# Mutating a minibinder against phosphoribosylglycinamide formyltransferase

The binder covers a surface of strands and loops, mixing aromatic and charged side chains, on phosphoribosylglycinamide formyltransferase from unclassified Elusimicrobiota (possibly one domain of it). All structures and binding effects here are computed, not measured.

Target: MAAMSGEDKTLKRVREICLKIPDMTETSSWGHANWRVGKKLFAAFDEFKGRKTLSFFTGVAGQDDLLADRRFALSPYTDHHGWLCLQLDRDTDWTEVRALIVRSHALVTAAAAPKGGATA

Starting binder: MSEELRRRLRRLSLEEIREVREELQRIDRAWREGGIEAALRAFEEAVARHGGAQGRVLAIAFIMMFSGPYPTLMFLLIMQEIDEVEEELRAQ

Each candidate is compared with the parent sequence, the best design so far. Mutations are always in the binder.

## Asn73

Q: What does asparagine in place of Leu73, in helix 5, do?

A: It is predicted to destabilize the complex. Leucine rests against target Ser55, whereas the candidate cannot be placed confidently. The site probably prefers a nonpolar side chain.

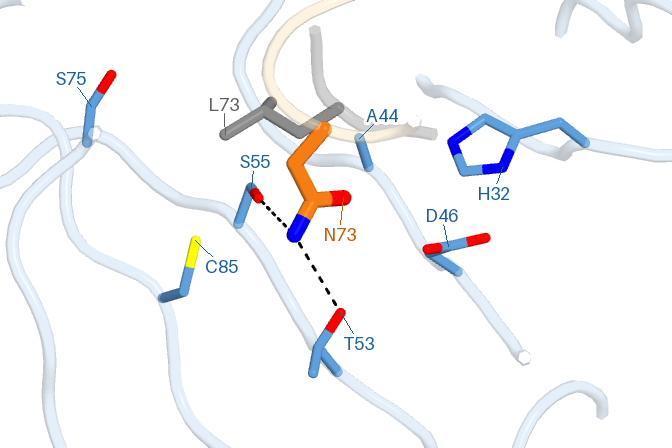
Asparagine in place of Leu73 near target Ser55, with the old side chain gray, the new orange and target residues blue. Only one of the repeated predictions is pictured each time, with dashes for its possible hydrogen bonds; the discussion ignores those that don't recur across predictions.

## Tyr3, Ala64, Tyr80

Q: What about tyrosine in place of Glu3, alanine in place of Met64 and tyrosine in place of Gln80?

A: The candidate is less likely to bind, by the model, and its placement is uncertain. Alanine may forfeit methionine's packing on target Tyr77, or tyrosine may crowd target Lys40 and Leu41, which Gln80 grazes.

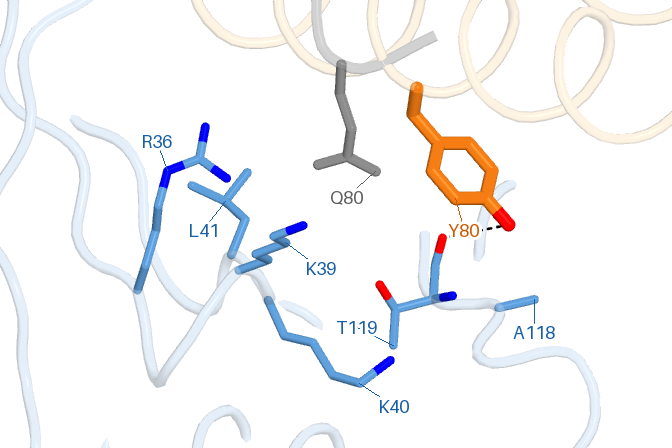
Tyrosine in place of Gln80 near target Lys40 and Leu41.

## Leu75, Glu77, Asp84

Q: How does helix 5 take leucine in place of Phe75, glutamate in place of Leu77 and aspartate in place of Glu84?

A: These are predicted to destabilize the complex, and no reliable pose emerges. In the parent sequence, Phe75 meets target His32 and Leu77 brushes target Leu41. Charge beside that leucine may be costly.

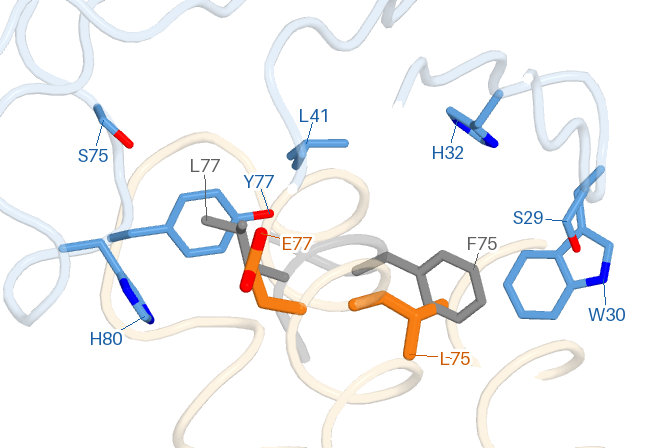
Glu77 and Leu75 near target Trp30, His32 and Leu41.

## Phe70, Gln84, His87

Q: What follows from phenylalanine in place of Tyr70, glutamine in place of Glu84 and histidine in place of Glu87?

A: Predicted stability is about unchanged. The loop's ring at 70 keeps target Ala73 and Cys85 but leaves Thr53. The salt bridge from 87 to target Lys39 disappears, perhaps offset by new backbone hydrogen bonds to target Asp79.

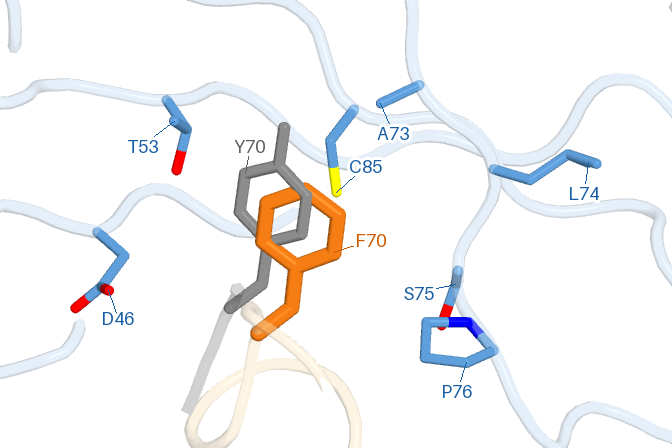
Phenylalanine in place of Tyr70 near target Thr53, Ala73 and Cys85.

## Ile73, Val74, Asp87

Q: What about isoleucine in place of Leu73, valine in place of Met74 and aspartate in place of Glu87?

A: Together they are predicted to stabilize the complex greatly, and become part of the parent sequence. Ile73 adds target Thr78 and Trp83 to Ser55, Val74 retains target Tyr77, and Asp87 still pairs with target Lys39. Binder Gln80 now hydrogen-bonds to target Leu41's backbone, suggesting that helix 5 seats more closely.

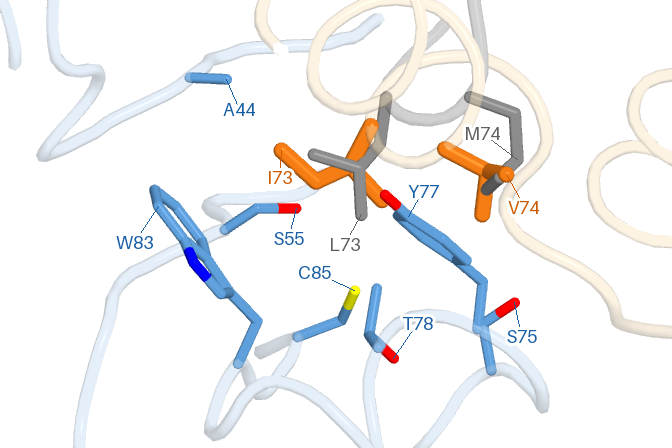
Ile73 and Val74 near target Ser55, Tyr77 and Trp83.

## Tyr28

Q: What does tyrosine in place of Asp28, in helix 2, do?

A: This candidate is more likely to bind, by the model, and becomes the parent sequence. It gives up a hydrogen bond to target His32 but still packs there, and binder Arg32 reaches target Phe48. A broad ring plausibly covers the histidine better.

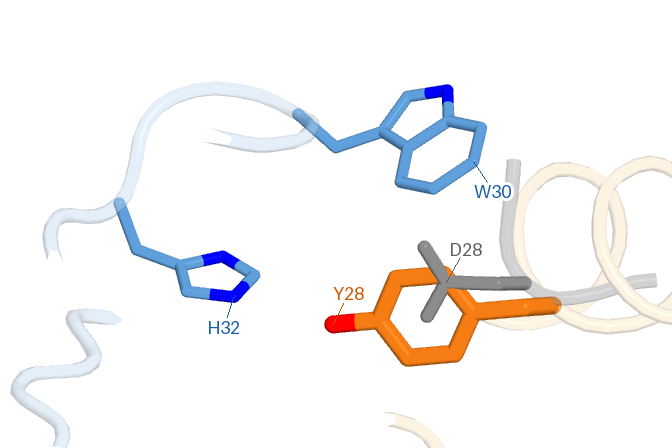
Tyrosine in place of Asp28 beside target Trp30 and His32.

## Glu34, Leu73, Met74

Q: What follows from glutamate in place of Gly34, leucine in place of Ile73 and methionine in place of Val74?

A: They are predicted to destabilize the complex. Glu34 makes no lasting contact, Leu73 keeps isoleucine's partners, and Met74 trades target Tyr77 for His80. The shorter, branched pair may fit better, though Glu34 could also contribute.

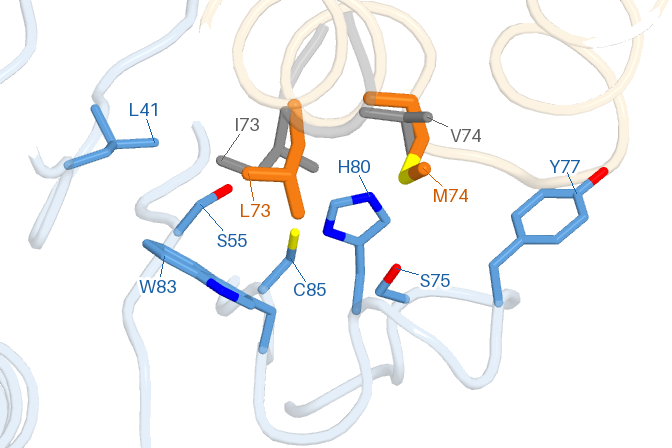
Leu73 and Met74 near target Ser55, Tyr77, His80 and Trp83.

## Tyr75

Q: Does tyrosine in place of Phe75 matter?

A: Predicted stability barely moves, so the parent sequence stays. Both position 75 and binder Gln25 lose their packing on target Trp30, suggesting these contacts are dispensable here.

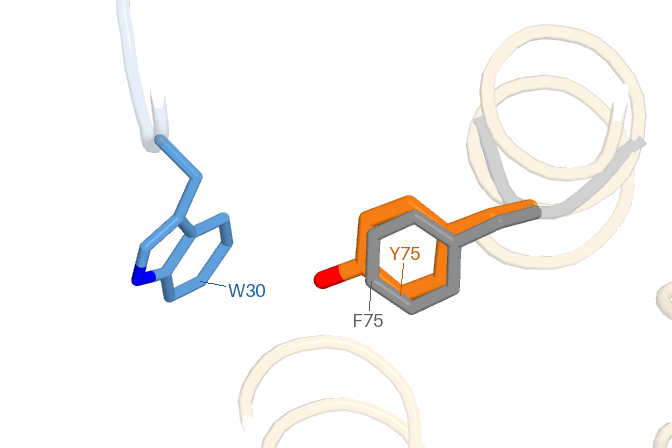
Tyrosine in place of Phe75 near target Trp30.

## His8

Q: What about histidine in place of Arg8, in helix 1?

A: Binding is about equally likely, by the model. Neither residue steadily touches the target.

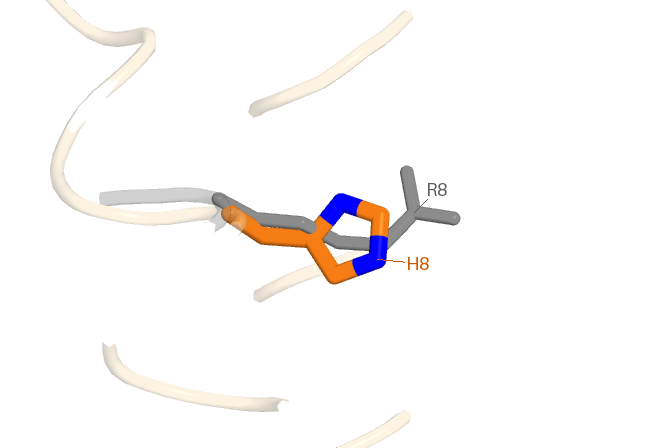
Histidine in place of Arg8, with no target residue close enough to draw.

## Ala18, Leu60, Glu69

Q: What do alanine in place of Arg18, leucine in place of Ile60 and glutamate in place of Pro69 do?

A: They leave predicted stability much the same. None of the old residues holds the target, and of the new ones only the loop's Glu69 grazes it, at target Ala73.

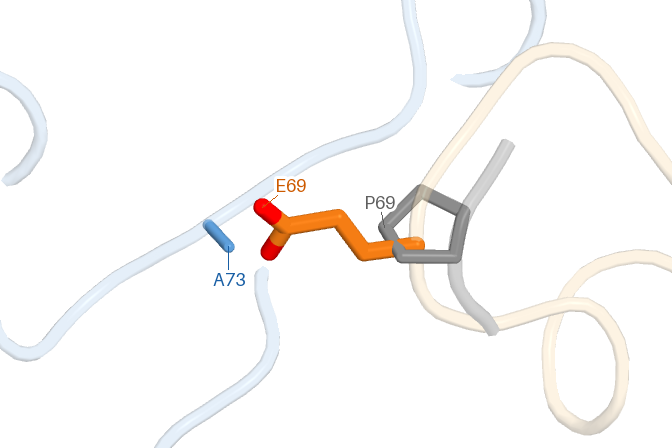
Glutamate in place of Pro69 near target Ala73.

## Phe31, Trp73, Tyr74

Q: What follows from phenylalanine in place of Trp31, tryptophan in place of Ile73 and tyrosine in place of Val74?

A: The candidate is far less likely to bind, by the model. Phe31 keeps target Phe48, Trp73 spreads onto target Leu41 and Ala44, and Tyr74 leaves target Tyr77 for Ser75 and Thr78. Despite the added contacts, the large rings may prevent helix 5 from settling.

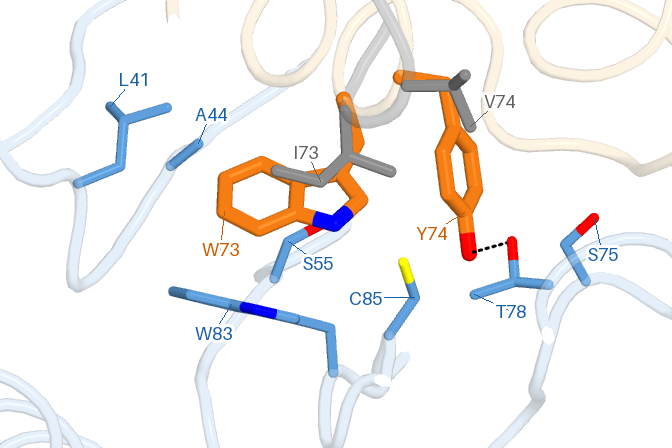
Trp73 and Tyr74 near target Leu41, Ala44, Ser75 and Thr78.

## Thr75, Ala81, Asp84

Q: What about threonine in place of Phe75, alanine in place of Glu81 and aspartate in place of Glu84?

A: Predicted stability holds roughly level. Thr75 still meets target Trp30, Asp84 preserves the salt bridge to target Lys40, and position 81 has no steady partner either way.

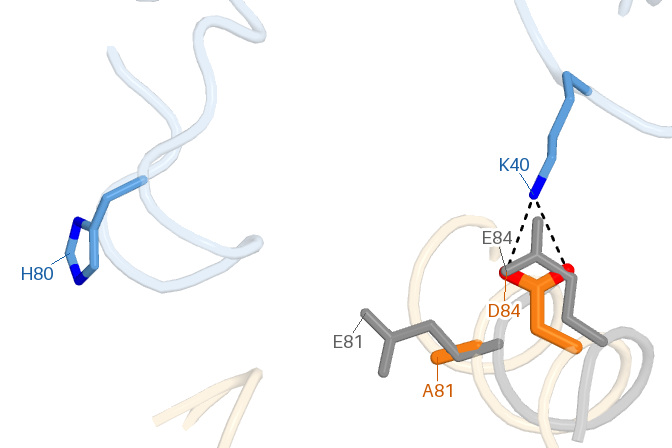
Asp84 and Ala81 near target Lys40 and His80.

## Leu64, Phe77, Met80

Q: What do leucine in place of Met64, phenylalanine in place of Leu77 and methionine in place of Gln80 do?

A: They are predicted to destabilize the complex severely. Leu64 keeps target Tyr77, while Phe77 extends beyond target Trp83 to Leu41, Tyr77 and Thr78. Methionine lacks glutamine's amide and loses the hydrogen bond to target Leu41's backbone. That loss or crowding could be responsible.

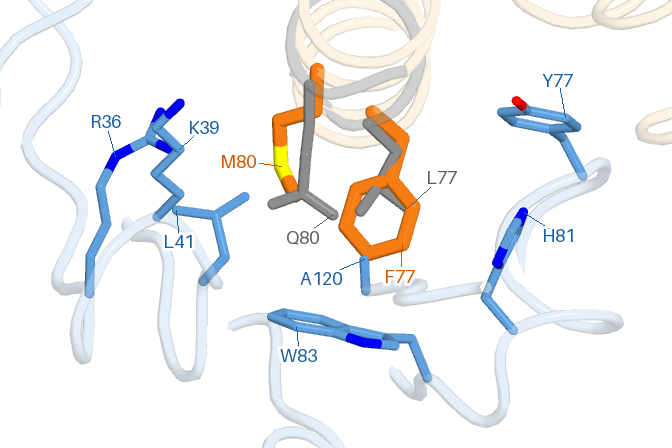
Phe77 and Met80 near target Leu41, Tyr77 and Trp83.

## Tyr31, Arg40, Ile75

Q: What follows from tyrosine in place of Trp31, arginine in place of Leu40 and isoleucine in place of Phe75?

A: The combination is predicted to stabilize the complex and becomes the parent sequence. Tyr31 keeps target Phe48, Ile75 keeps target Trp30, and Arg40 in helix 3 has no steady partner. Binder Gln25 gains a hydrogen bond to that tryptophan, but no single mutation can be credited.

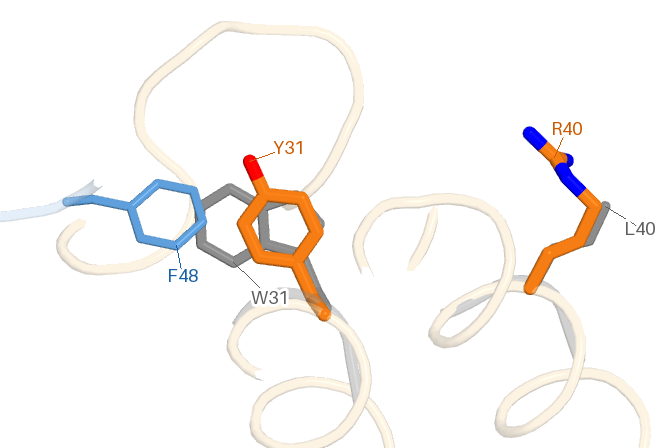
Tyr31 and Arg40, with target Phe48.

## Met68, Lys70, Thr74

Q: What about methionine in place of Gly68, lysine in place of Tyr70 and threonine in place of Val74?

A: Binding becomes much less likely, by the model. Met68 gains target Pro76 and Thr74 meets target Tyr77, but Lys70 keeps only target Cys85, losing Thr53 and Ala73. A flexible, charged chain probably covers this patch poorly.

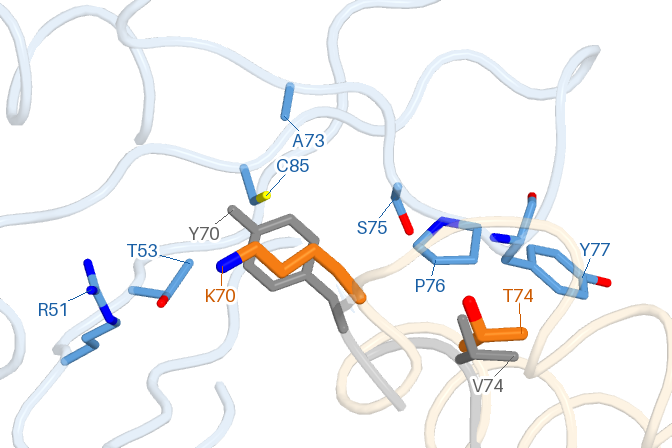
Lys70 and Thr74 near target Thr53, Ala73, Tyr77 and Cys85.

## Ser70, Leu73, Phe75

Q: What do serine in place of Tyr70, leucine in place of Ile73 and phenylalanine in place of Ile75 do?

A: They are predicted to destabilize the complex greatly. Ser70 swaps ring packing for hydrogen bonds to target Asp46 and Ser55, while Leu73 keeps isoleucine's partners. The binder shifts, and its positions 25, 28 and 75 leave target Trp30. Losing the ring at 70 is again a plausible cause.

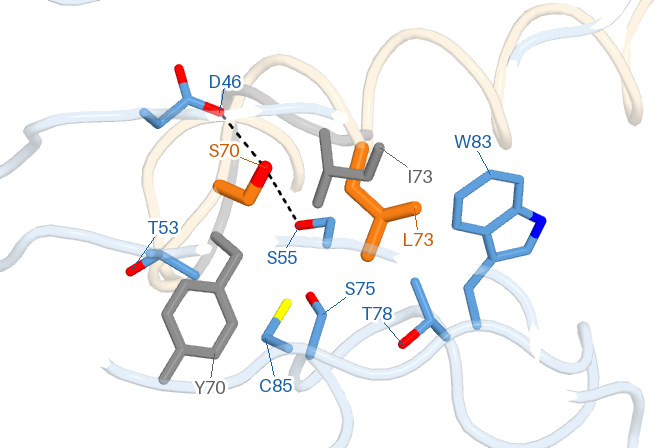
Leu73 and Ser70 near target Asp46, Ser55 and Trp83.

## Arg31

Q: What does arginine in place of Tyr31, in helix 2, do?

A: The candidate is less likely to bind, by the model. Packing on target Phe48 vanishes, along with binder Gln25's hydrogen bond to target Trp30. Tryptophan, phenylalanine and tyrosine all reach Phe48, suggesting a preference for rings.

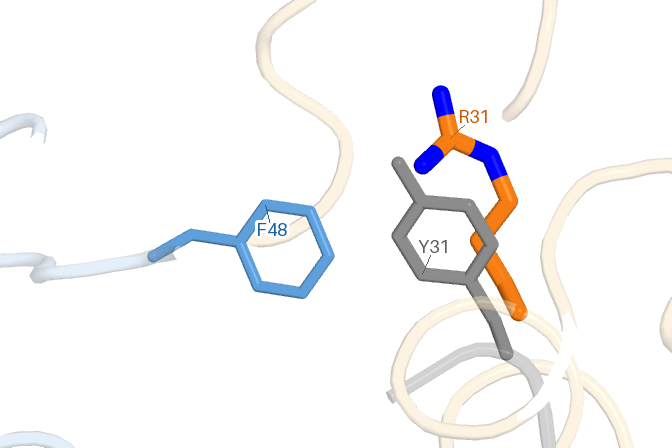
Arginine in place of Tyr31 near target Phe48.

## What this target wants

The best design carries Tyr28, Tyr31, Arg40, Ile73, Val74, Ile75 and Asp87. By the model, it is far more likely to bind than the starting binder, and its interface is confidently predicted.

Final binder: MSEELRRRLRRLSLEEIREVREELQRIYRAYREGGIEAARRAFEEAVARHGGAQGRVLAIAFIMMFSGPYPTIVILLIMQEIDEVEDELRAQ

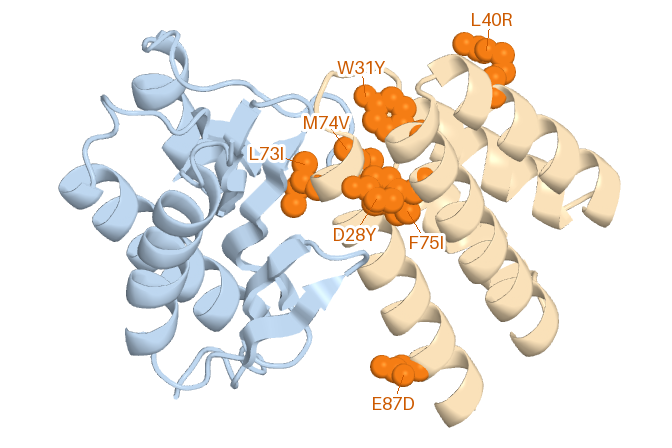
The final complex, with the target pale blue, the binder pale orange and side chains that differ from the start as orange spheres.

The predictions favor aromatic rings at binder position 28 against target Trp30 and His32, at 31 against target Phe48, and at 70 over target Thr53, Ala73 and Cys85. In helix 5 they favor modest nonpolar side chains: Ile73 against target Ser55 and Trp83, Val74 beside it, and Leu77 against target Leu41 and Trp83. Position 75 is more tolerant.

Polar contacts complete the modelled interface: binder Gln80 bonds to target Leu41's backbone, binder Thr72 and Arg32 engage target Asp46, and acids at 84 and 87 pair with target Lys40 and Lys39, though those salt bridges may be dispensable.

The predictions argue against asparagine at 73 and arginine at 31. With less certainty, since these mutations come in groups, they also disfavor losing the ring at 70, replacing Gln80, charge at 77, and bulky rings at 73, 74 or 77.